The target is Cyanovirin-N domain-containing protein from Marasmiineae.

Target sequence: MKSTTTLLASILAFAVGAAVGDNCNVPLIYCGHSLIAKGKYQPQIDQCLFDNNHPTLDNGQSVLFGCIGGTNGVIQFLQDCGTGRCMDNGNGKNDTCF

Starting antibody Fv, with VH and VL each numbered sequentially: VH: QVQLQHSGGGLEQPGGSLRISCAASGFDFDHYATSWVRQAPGKGLQWVSTINGRRGRTHYADSVRGRFTVSRDTSKNMVYLQMNSLRVEDTALYYCVKGGSALKFWGQGTLVTVSS VL: DIQMTQSPATLSVSPGETVTLSCRASQSLLFFKAWYRHKAGQAPMILVSGLLTRESGAPARFSGSGYGTEFTLTITSLQSEDFAVYYCLQSNGNSKTFGQGTKVEVK

The predicted pose of the binder on its target:
């Protein structure tokens, strides 16, 4: 009852600041886990890994992706850092392997 | 061992049509991205088209957009390139290549010749 | 489409030398770059890719470097199998462009 209305309002507020997922910034490089924290990127990560024949143990969380924009394909597979070896370097900076 | 078998090459006249195909064996790559890359006589490599992922999104080089169509039959582990409105400059050895951005697994190629 | 120009067009060298091949794009490249070696009668072999990281199957003598509009392939201690044609590649989203090739031939 009240919860359902609150969820709709939350979805609308989310859509303003992070529509179908908060858009990544061209031309920054992101760890998979950084993208997941930013928005609903897991389906895009999964498609990227599948298209590149590159399964990982952590569903791409430790893979570097480049933000390229576009209608439905906003990220590009770049490099697998290895599980747990991808560092989020903060806003406005490229993530890196360590 | 992965093997990519080509078929369907040959000679055609300008304005004609031809379909070439690629079959994977030894490993099921049917749902992986597949690209077509061509090499004209005495020239370098040129990317032509890609079909991606389970949804089969397609992409084309500007030189072939609107004339060529890439497709696949996942039940047969096959990828096709339908080439319409052929031009002499489409003459090339056509490779099918499995692998996404890396373009790792290459077939032997099939020759397409377009001449009067 | 992005234009990719390789230099030199032809390189005549002896085994054991160190060589550097160059690729220049007509506009700034986003991310994915690659180098391939193509020996006559064989499929092209990927050497470096993505952020110009060496592929696991590529010999350690190959390395990639560069950013912006230009990137390079360096071959240290050139071996007999390295006399071949080399191609650079960029991927801008779902579009790909090869350079015109650099022929490395024995002196």
């Amino acid at each position: 009852m009240k919860s359902t209305t609150t969820l709709l309002a939350s979805i609308l507020a989310f859509a303003v600041g992070a529509a179908v997922g908060d858009n990544c910034n061209v031309p920054l490089i992101y760890c998979g886990h950084s993208l997941i924290a930013k928005g609903k990127y897991q389906p895009q990560i999964d498609q990227c890994l599948f298209d590149n024949n590159h399964p990982t143990l952590d569903n791409g969380q430790s893979v570097l992706f480049g933000c390229i924009g576009g209608t439905n394909g906003v990220i590009q597979f770049l490099q697998d850092c290895g599980t747990g070896r991808c560092m989020d370097n903060g806003n406005g900076k490229n993530d890196t392997c360590f | 061992q992965v093997q990519l078998q080509h078929s369907g090459g040959g000679l055609e006249q300008p304005g004609g049509s031809l379909r070439i195909s690629c079959a994977a064996s030894g490993f099921d790559f049917d749902h992986y991205a597949t690209s077509w890359v061509r090499q004209a006589p005495g020239k370098g490599l040129q990317w032509v088209s890609t079909i991606n992922g389970r949804r089969g999104r397609t992409h084309y080089a500007d030189s072939v957009r609107g004339r060529f169509t890439v497709s696949r039959d996942t039940s047969k582990n096959m990828v096709y390139l339908q080439m319409n409105s052929l031009r002499v400059e489409d003459t090339a050895l056509y490779y099918c290549v499995k692998g996404g951005s890396a373009l790792k697994f290459w077939g032997q190629g099939t020759l397409v010749t377009v001449s009067s | 489409d992005i234009q990719m120009t390789q230099s030199p067009a032809t390189l005549s060298v002896s085994p054991g030398e160190t060589v550097t091949l160059s690729c220049r794009a007509s506009q700034s490249l986003l991310f994915f770059k690659a180098w391939y070696r193509h020996k006559a009668g064989q499929a092209p072999m990927i050497l470096v890719s993505g952020l110009l990281t060496r592929e696991s199957g590529a010999p350690a003598r190959f390395s990639g470097s560069g950013y912006g509009t230009e990137f390079t392939l360096t071959i240290t201690s050139l071996q007999s199998e390295d006399f071949a044609v080399y191609y650079c590649l960029q991927s801008n989203g779902n579009s790909k462009t090869f350079g015109q090739g650099t022929k490395v031939e024995v002196k």

All structures and binding effects described here are computed predictions, not measurements.

## Mutant 1: VH H31K

VH His31, in CDR-H1, has no steady contact with the target. With lysine, predicted affinity is higher, and this mutant becomes the reference for further comparisons. Lys31 rests against target Phe50, and VH Lys98 gains hydrogen bonds to target Asn53, although VL Phe31 loses target Leu28. Lysine's long aliphatic stem probably suits the aromatic ring.

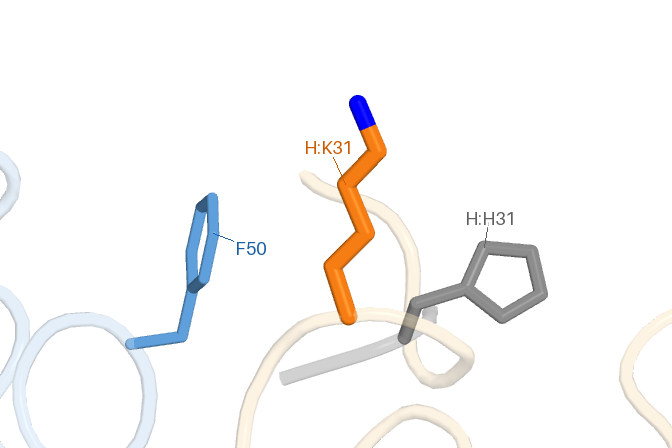
VH H31K beside target Phe50, with the old side chain overlaid in gray, the new one in orange and the target in blue. Dashes in these pictures mark polar contacts in a single prediction; the text goes by what most predictions agree on, which may be fewer bonds.

## Mutant 2: VL F32D

VL Phe32, in CDR-L1, lies against target Gln76. Aspartate makes the modelled interaction much weaker. No reliable pose emerges, but a small, charged group is plausibly a poor substitute for a ring covering this strand.

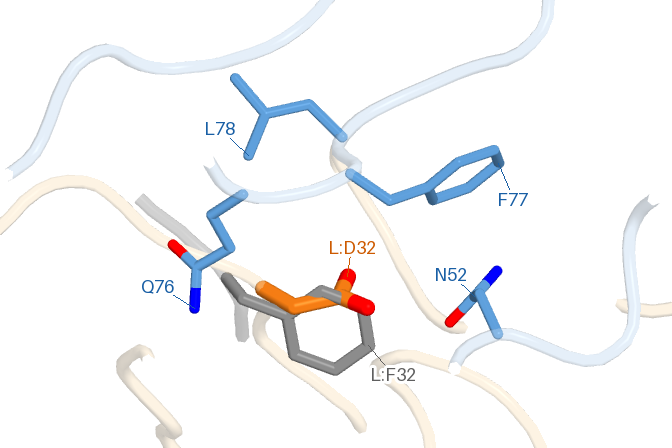
VL F32D laid onto the reference pose, with target Asn52, Gln76, Phe77 and Leu78.

## Mutant 3: VL N92F

VL Asn92, in CDR-L3, only grazes target Ile68 and Gln76. Predicted affinity is far lower with phenylalanine, and the antibody's placement becomes uncertain. Such light contacts do not explain the loss; asparagine may help shape the loop.

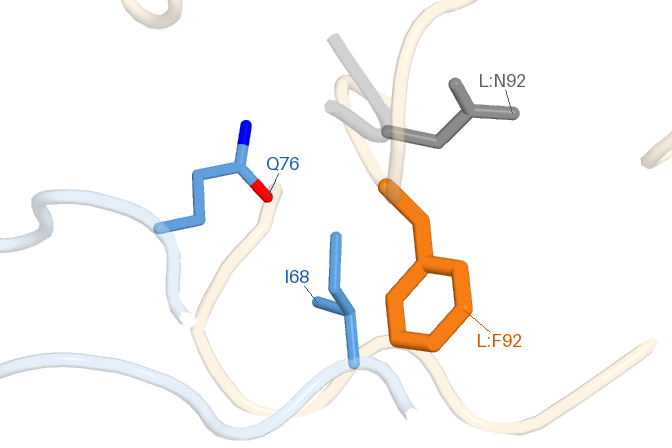
VL N92F with target Ile68 and Gln76.

## Mutant 4: VH N52S, VH R54Y and VL N92F

In CDR-H2, VH Asn52 lightly touches target Gln47 and Asp51, and VH Arg54 brushes target Gln47. VL Asn92 skims target Ile68 and Gln76. Substituting all three makes the modelled interaction much weaker, with no dependable pose. N92F was damaging alone and could account for this, so the VH substitutions cannot be judged here.

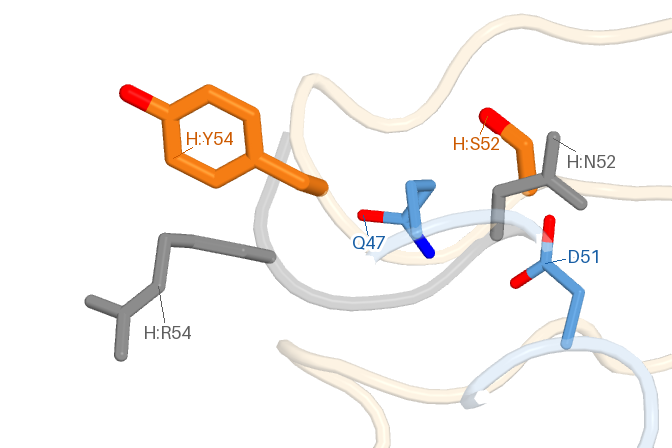
VH R54Y and N52S with target Gln47 and Asp51.

## Mutant 5: VH A102N

VH Ala102, in CDR-H3, makes a backbone hydrogen bond to target Asn52. The modelled interaction gets stronger with asparagine, which joins the reference.

Asn102 keeps that bond, nestles against target Asn52 and adds a backbone bond to target Asn53. Elsewhere, VH Ala33 gains a backbone bond to target Asp51, and VL Leu30 meets target Ile68. A compact amide seems well matched to this polar end of the target's helix.

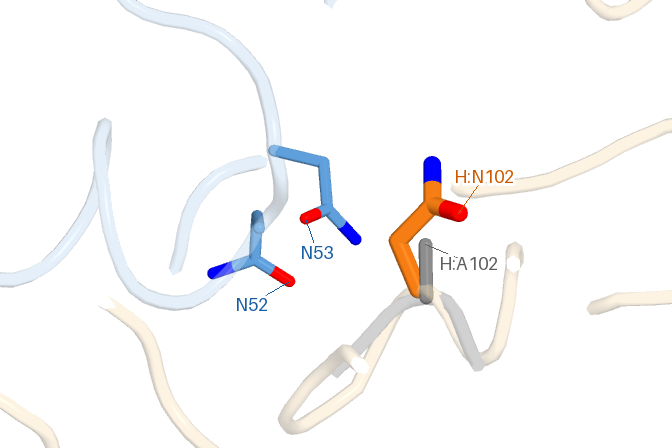
VH A102N with target Asn52 and Asn53.

## Mutant 6: VH N52S

VH Asn52 now sits against target Asp51. Serine leaves predicted affinity about the same, and the reference stands. The shorter side chain only brushes target Gln47 and Asp51, and the bond from VH Ala33 to target Asp51 disappears, suggesting that these contacts contribute little.

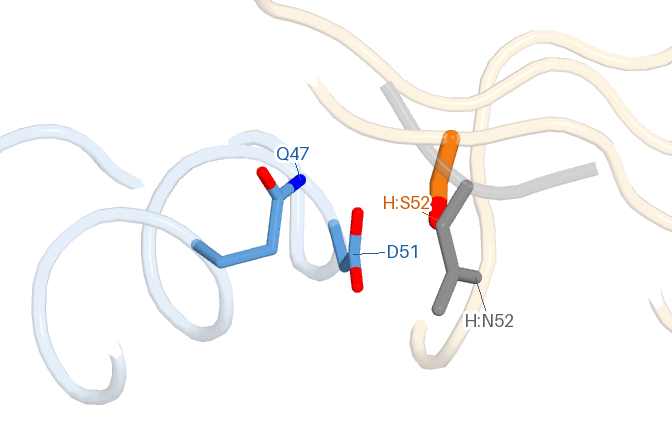
VH N52S with target Gln47 and Asp51.

## Mutant 7: VH N102L

VH Asn102 lies against target Asn52 and bonds through its backbone to target Asn52 and Asn53. With leucine, predicted affinity is much lower. The complex cannot be modelled reliably. Since leucine is close to asparagine in size, the likely problem is hydrophobic bulk in a polar site.

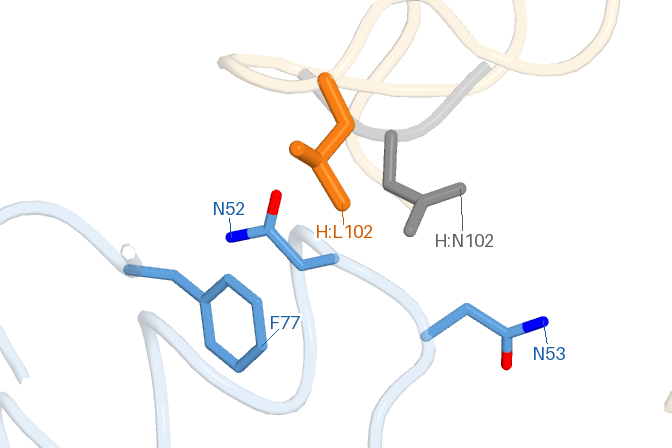
VH N102L with target Asn52, Asn53 and Phe77.

## Mutant 8: VH G53N

The backbone of VH Gly53, in CDR-H2, hydrogen-bonds to target Asp51. The modelled interaction gets far weaker with asparagine, and no clear pose remains. A side chain may crowd the helix or disfavor a backbone conformation that glycine adopts easily.

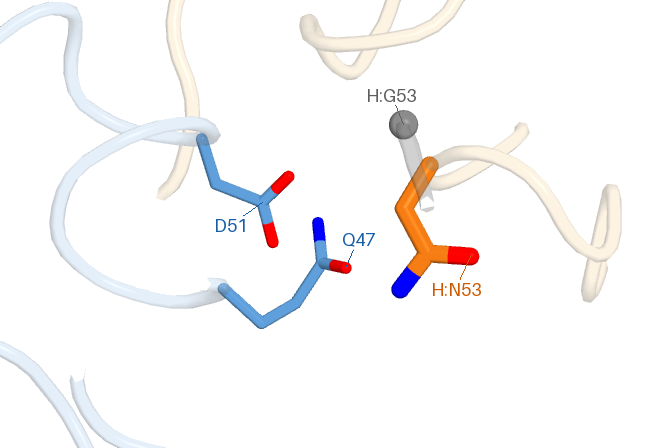
VH G53N with target Gln47 and Asp51.

## Mutant 9: VH K31S

VH Lys31 leans on target Phe50. Shortening it to serine gives much lower predicted affinity. Serine still contacts that ring, and VL Phe32 gains target Leu78, but VH Lys98 loses its bonds to target Asn53 and VH Asn102 no longer packs against target Asn52. Lys31 may therefore help seat CDR-H3 indirectly.

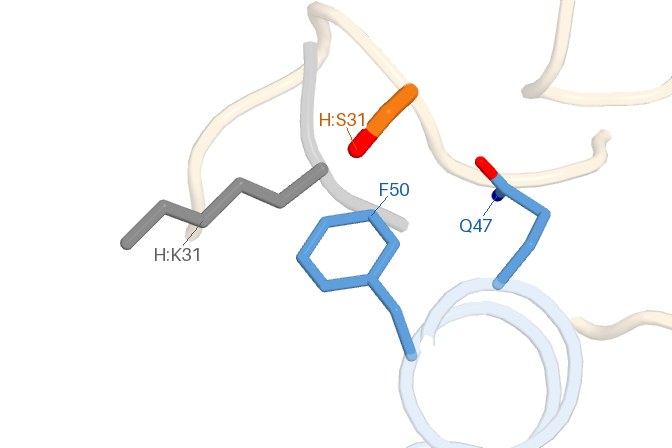
VH K31S with target Gln47 and Phe50.

## Mutant 10: VL S49T

VL Ser49, a framework residue, has marginal contact with target Leu78. The modelled interaction is essentially unchanged by threonine, which is not kept. The contact stays marginal, so the extra methyl group probably has little to do. VH Lys31 loses its contact with target Phe50 at no evident cost.

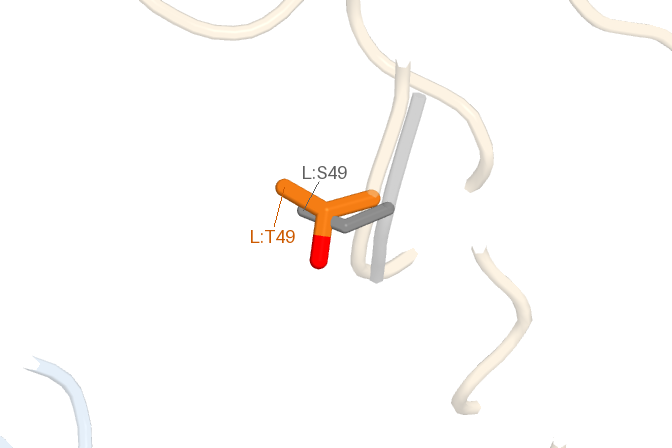
VL S49T, with no target residue near enough to be drawn.

## Mutant 11: VH G100K

VH Gly100, in CDR-H3, shares a backbone-to-backbone hydrogen bond with target Asp51. Predicted affinity stays about level with lysine, and the reference is retained. The bond survives, Lys100 adds packing against target Asp51, and a backbone bond to target Gln47 shifts from VH Arg54 to VH Gly53. The main chain seems to do the work here, with no net benefit from a positive charge near the aspartate.

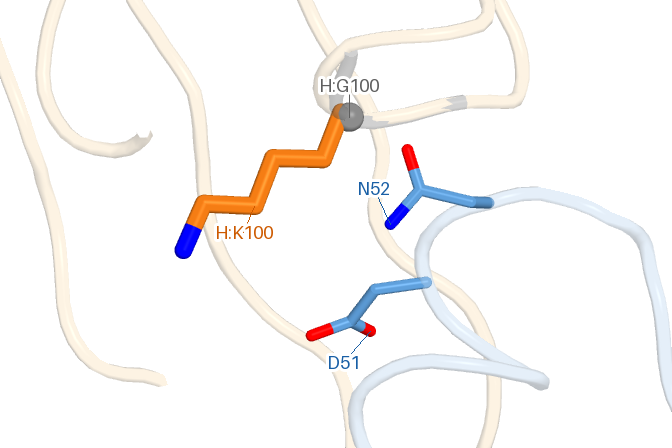
VH G100K with target Asp51 and Asn52.

## Mutant 12: VH N52S, VH R55G and VL T53I

VH Asn52 contacts target Asp51, VH Arg55 grazes target Gln47, and VL Thr53, in CDR-L2, rests on target Gln79. Together the substitutions make the modelled interaction stronger, and all three enter the reference.

VH Ser52 only skims target Asp51, VH Gly55 has no steady contact, and VL Ile53 stays against target Gln79. New backbone bonds join VH Lys31 to target Gln47, VH Ser101 to target Asp51, and VL Leu51 to target Leu78, while those from VH Ala33 and Arg54 are lost. The interface may settle into a closer fit. N52S alone was neutral, but neither of the other substitutions is isolated, so the credit stays with the combination.

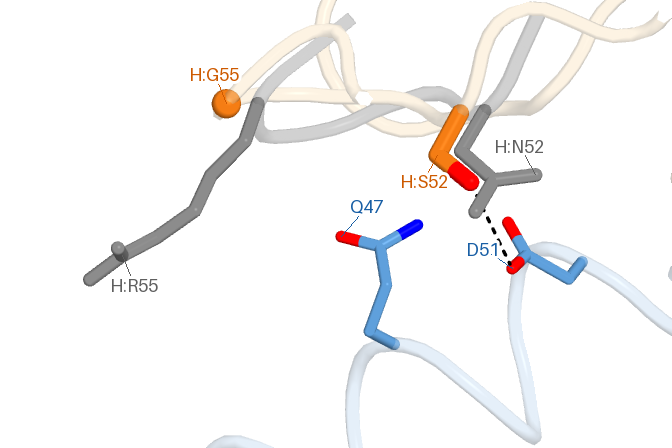
VH N52S and R55G with target Gln47 and Asp51.

## Mutant 13: VH K31W

VH Lys31 now combines its contact with target Phe50 and a backbone bond to target Gln47. Predicted affinity is far lower with tryptophan, and the pose is unresolved. Although aromatic rings can stack, the rigid indole may not fit where a flexible lysine does.

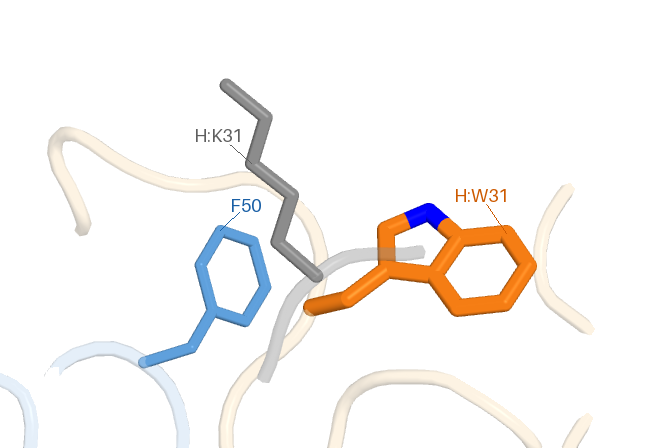
VH K31W with target Phe50.

## Mutant 14: VL L51A

VL Leu51, in CDR-L2, presses against target Leu78, and their backbones are hydrogen-bonded. Trimming it to alanine leaves the modelled interaction much weaker, without a trustworthy pose. The hydrophobic contact between the leucines probably helps hold the backbones together.

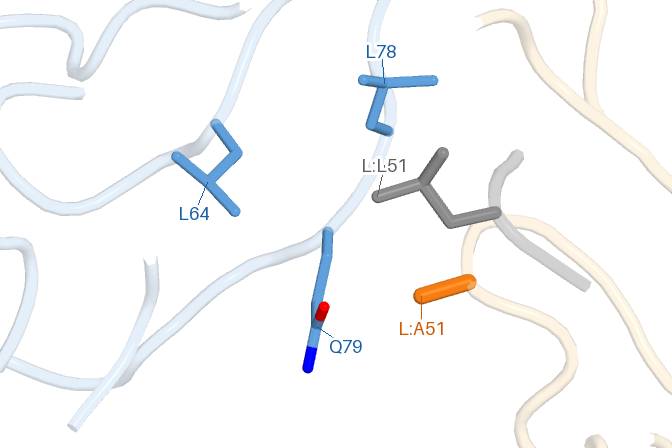
VL L51A with target Leu64, Leu78 and Gln79.

## Mutant 15: VL S91G

VL Ser91, in CDR-L3, makes a backbone hydrogen bond to target Gln76. With glycine, predicted affinity is much lower. The bond persists, and the only contact lost is between VL Phe31 and target Cys67. That hardly explains so large an effect; added loop flexibility is one possibility.

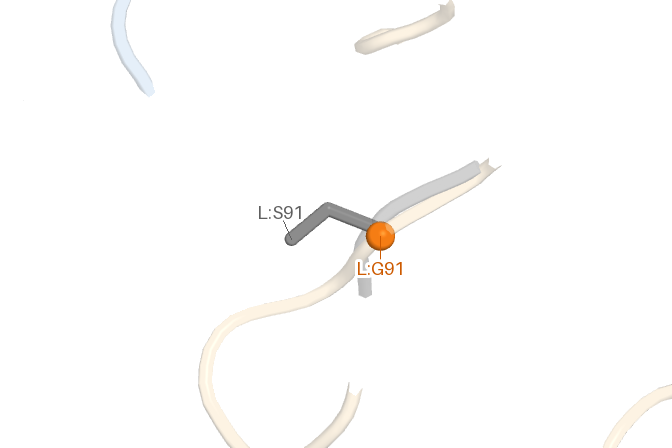
VL S91G with the old binder laid onto the new pose and no target residue close enough to draw.

## Mutant 16: VH R57T, VL F31G and VL G93N

VH Arg57 has no steady target contact, and VL Gly93 brushes target Ile68 and Gln76. VL Phe31, in CDR-L1, lies across target Pro27, Ile29, Gly66, Cys67, Ile68 and Leu78. The modelled interaction gets far weaker in this mutant.

VH Thr57 remains out of contact, and VL Gly31 only grazes target Gln76 and Leu78. VL Asn93 bonds to target Ile75 and Gln76, but VL Phe32 and Ser91 lose their bonds to target Gln76, among other rearrangements. Uncovering the hydrophobic patch is the likeliest cause, though F31G is not tested alone.

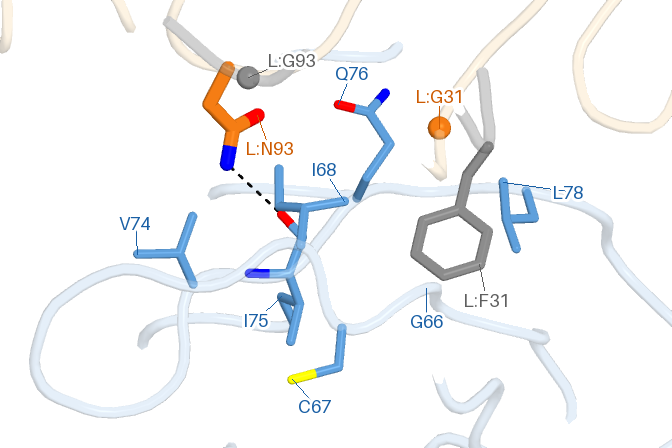
VL F31G and G93N with target Gly66, Cys67, Ile68, Val74, Ile75, Gln76 and Leu78.

## Mutant 17: VH S101R

VH Ser101, in CDR-H3, hydrogen-bonds to target Asn52 and to the backbone of target Asp51. Arginine gives far lower predicted affinity and no convincing pose. Its long, charged side chain probably lacks room between the target's helix and strand.

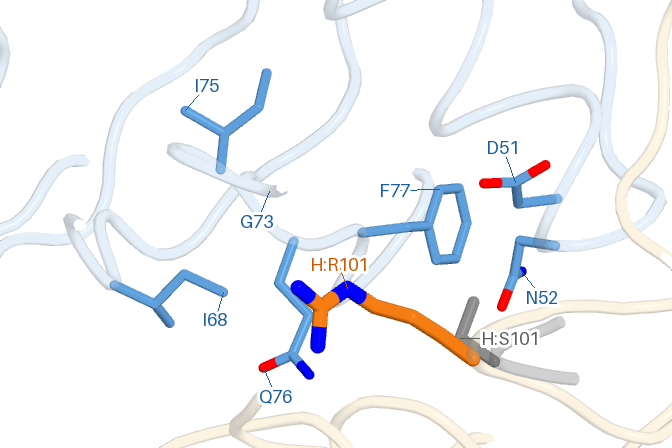
VH S101R laid onto the reference pose, with target Asp51, Asn52, Ile68, Gly73, Ile75, Gln76 and Phe77.

## Mutant 18: VL N92A

VL Asn92 still makes only glancing contact with target Ile68 and Gln76. The modelled interaction is much weaker with alanine, and the pose is uncertain. Both a larger and a smaller nonpolar residue fare badly here, suggesting that the amide supports the conformation of CDR-L3.

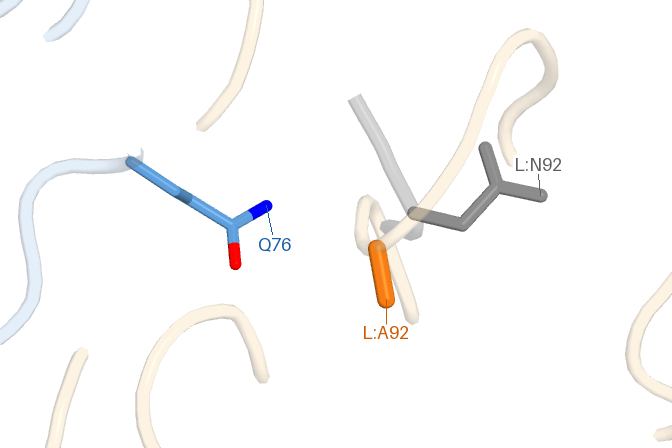
VL N92A laid onto the reference pose, with target Gln76.

## The final design and the target's preferences

The best design is mutant 12, which carries VH H31K, N52S, R55G and A102N with VL T53I. Its predicted affinity is far higher than that of the starting antibody, and its interface is modelled with confidence.

Final sequence: VH: QVQLQHSGGGLEQPGGSLRISCAASGFDFDKYATSWVRQAPGKGLQWVSTISGRGGRTHYADSVRGRFTVSRDTSKNMVYLQMNSLRVEDTALYYCVKGGSNLKFWGQGTLVTVSS VL: DIQMTQSPATLSVSPGETVTLSCRASQSLLFFKAWYRHKAGQAPMILVSGLLIRESGAPARFSGSGYGTEFTLTITSLQSEDFAVYYCLQSNGNSKTFGQGTKVEVK

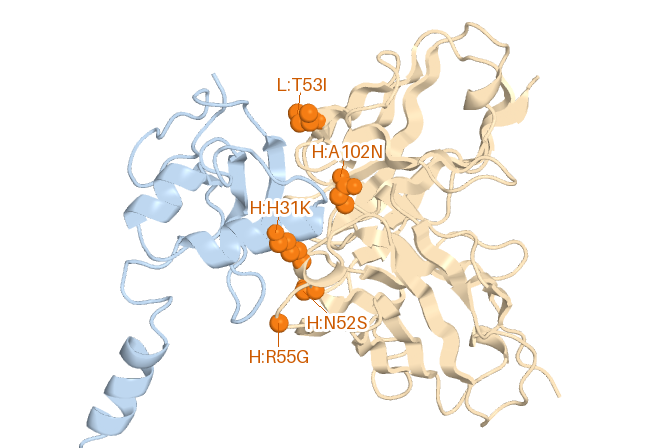
The final complex, with the target pale blue, the binder pale orange and side chains that differ from the start as orange spheres.

Along the target's largely polar stretch from Gln47 to Asn53, the predictions favor hydrogen bonding, much of it through the backbone of VH Lys98, Gly100, Ser101 and Asn102. They prefer compact polar side chains at VH 101 and 102, glycine at VH 53, and a long, flexible lysine at VH 31, which joins VH Tyr32 against target Phe50. VH 52 and 100 tolerate the alternatives tried.

On the target's strands, the predictions favor aromatic or aliphatic cover: VL Phe31 over the patch around target Ile29 and Ile68, VL Phe32 against target Gln76, and VL Leu51 against target Leu78. They also favor keeping the polar VL Ser91 and Asn92, despite their modest contacts.

The changes to avoid, by these predictions, are added bulk at VH 53 or 101, leucine at VH 102, a very small or very large residue at VH 31, and small or charged replacements for the hydrophobic VL contacts.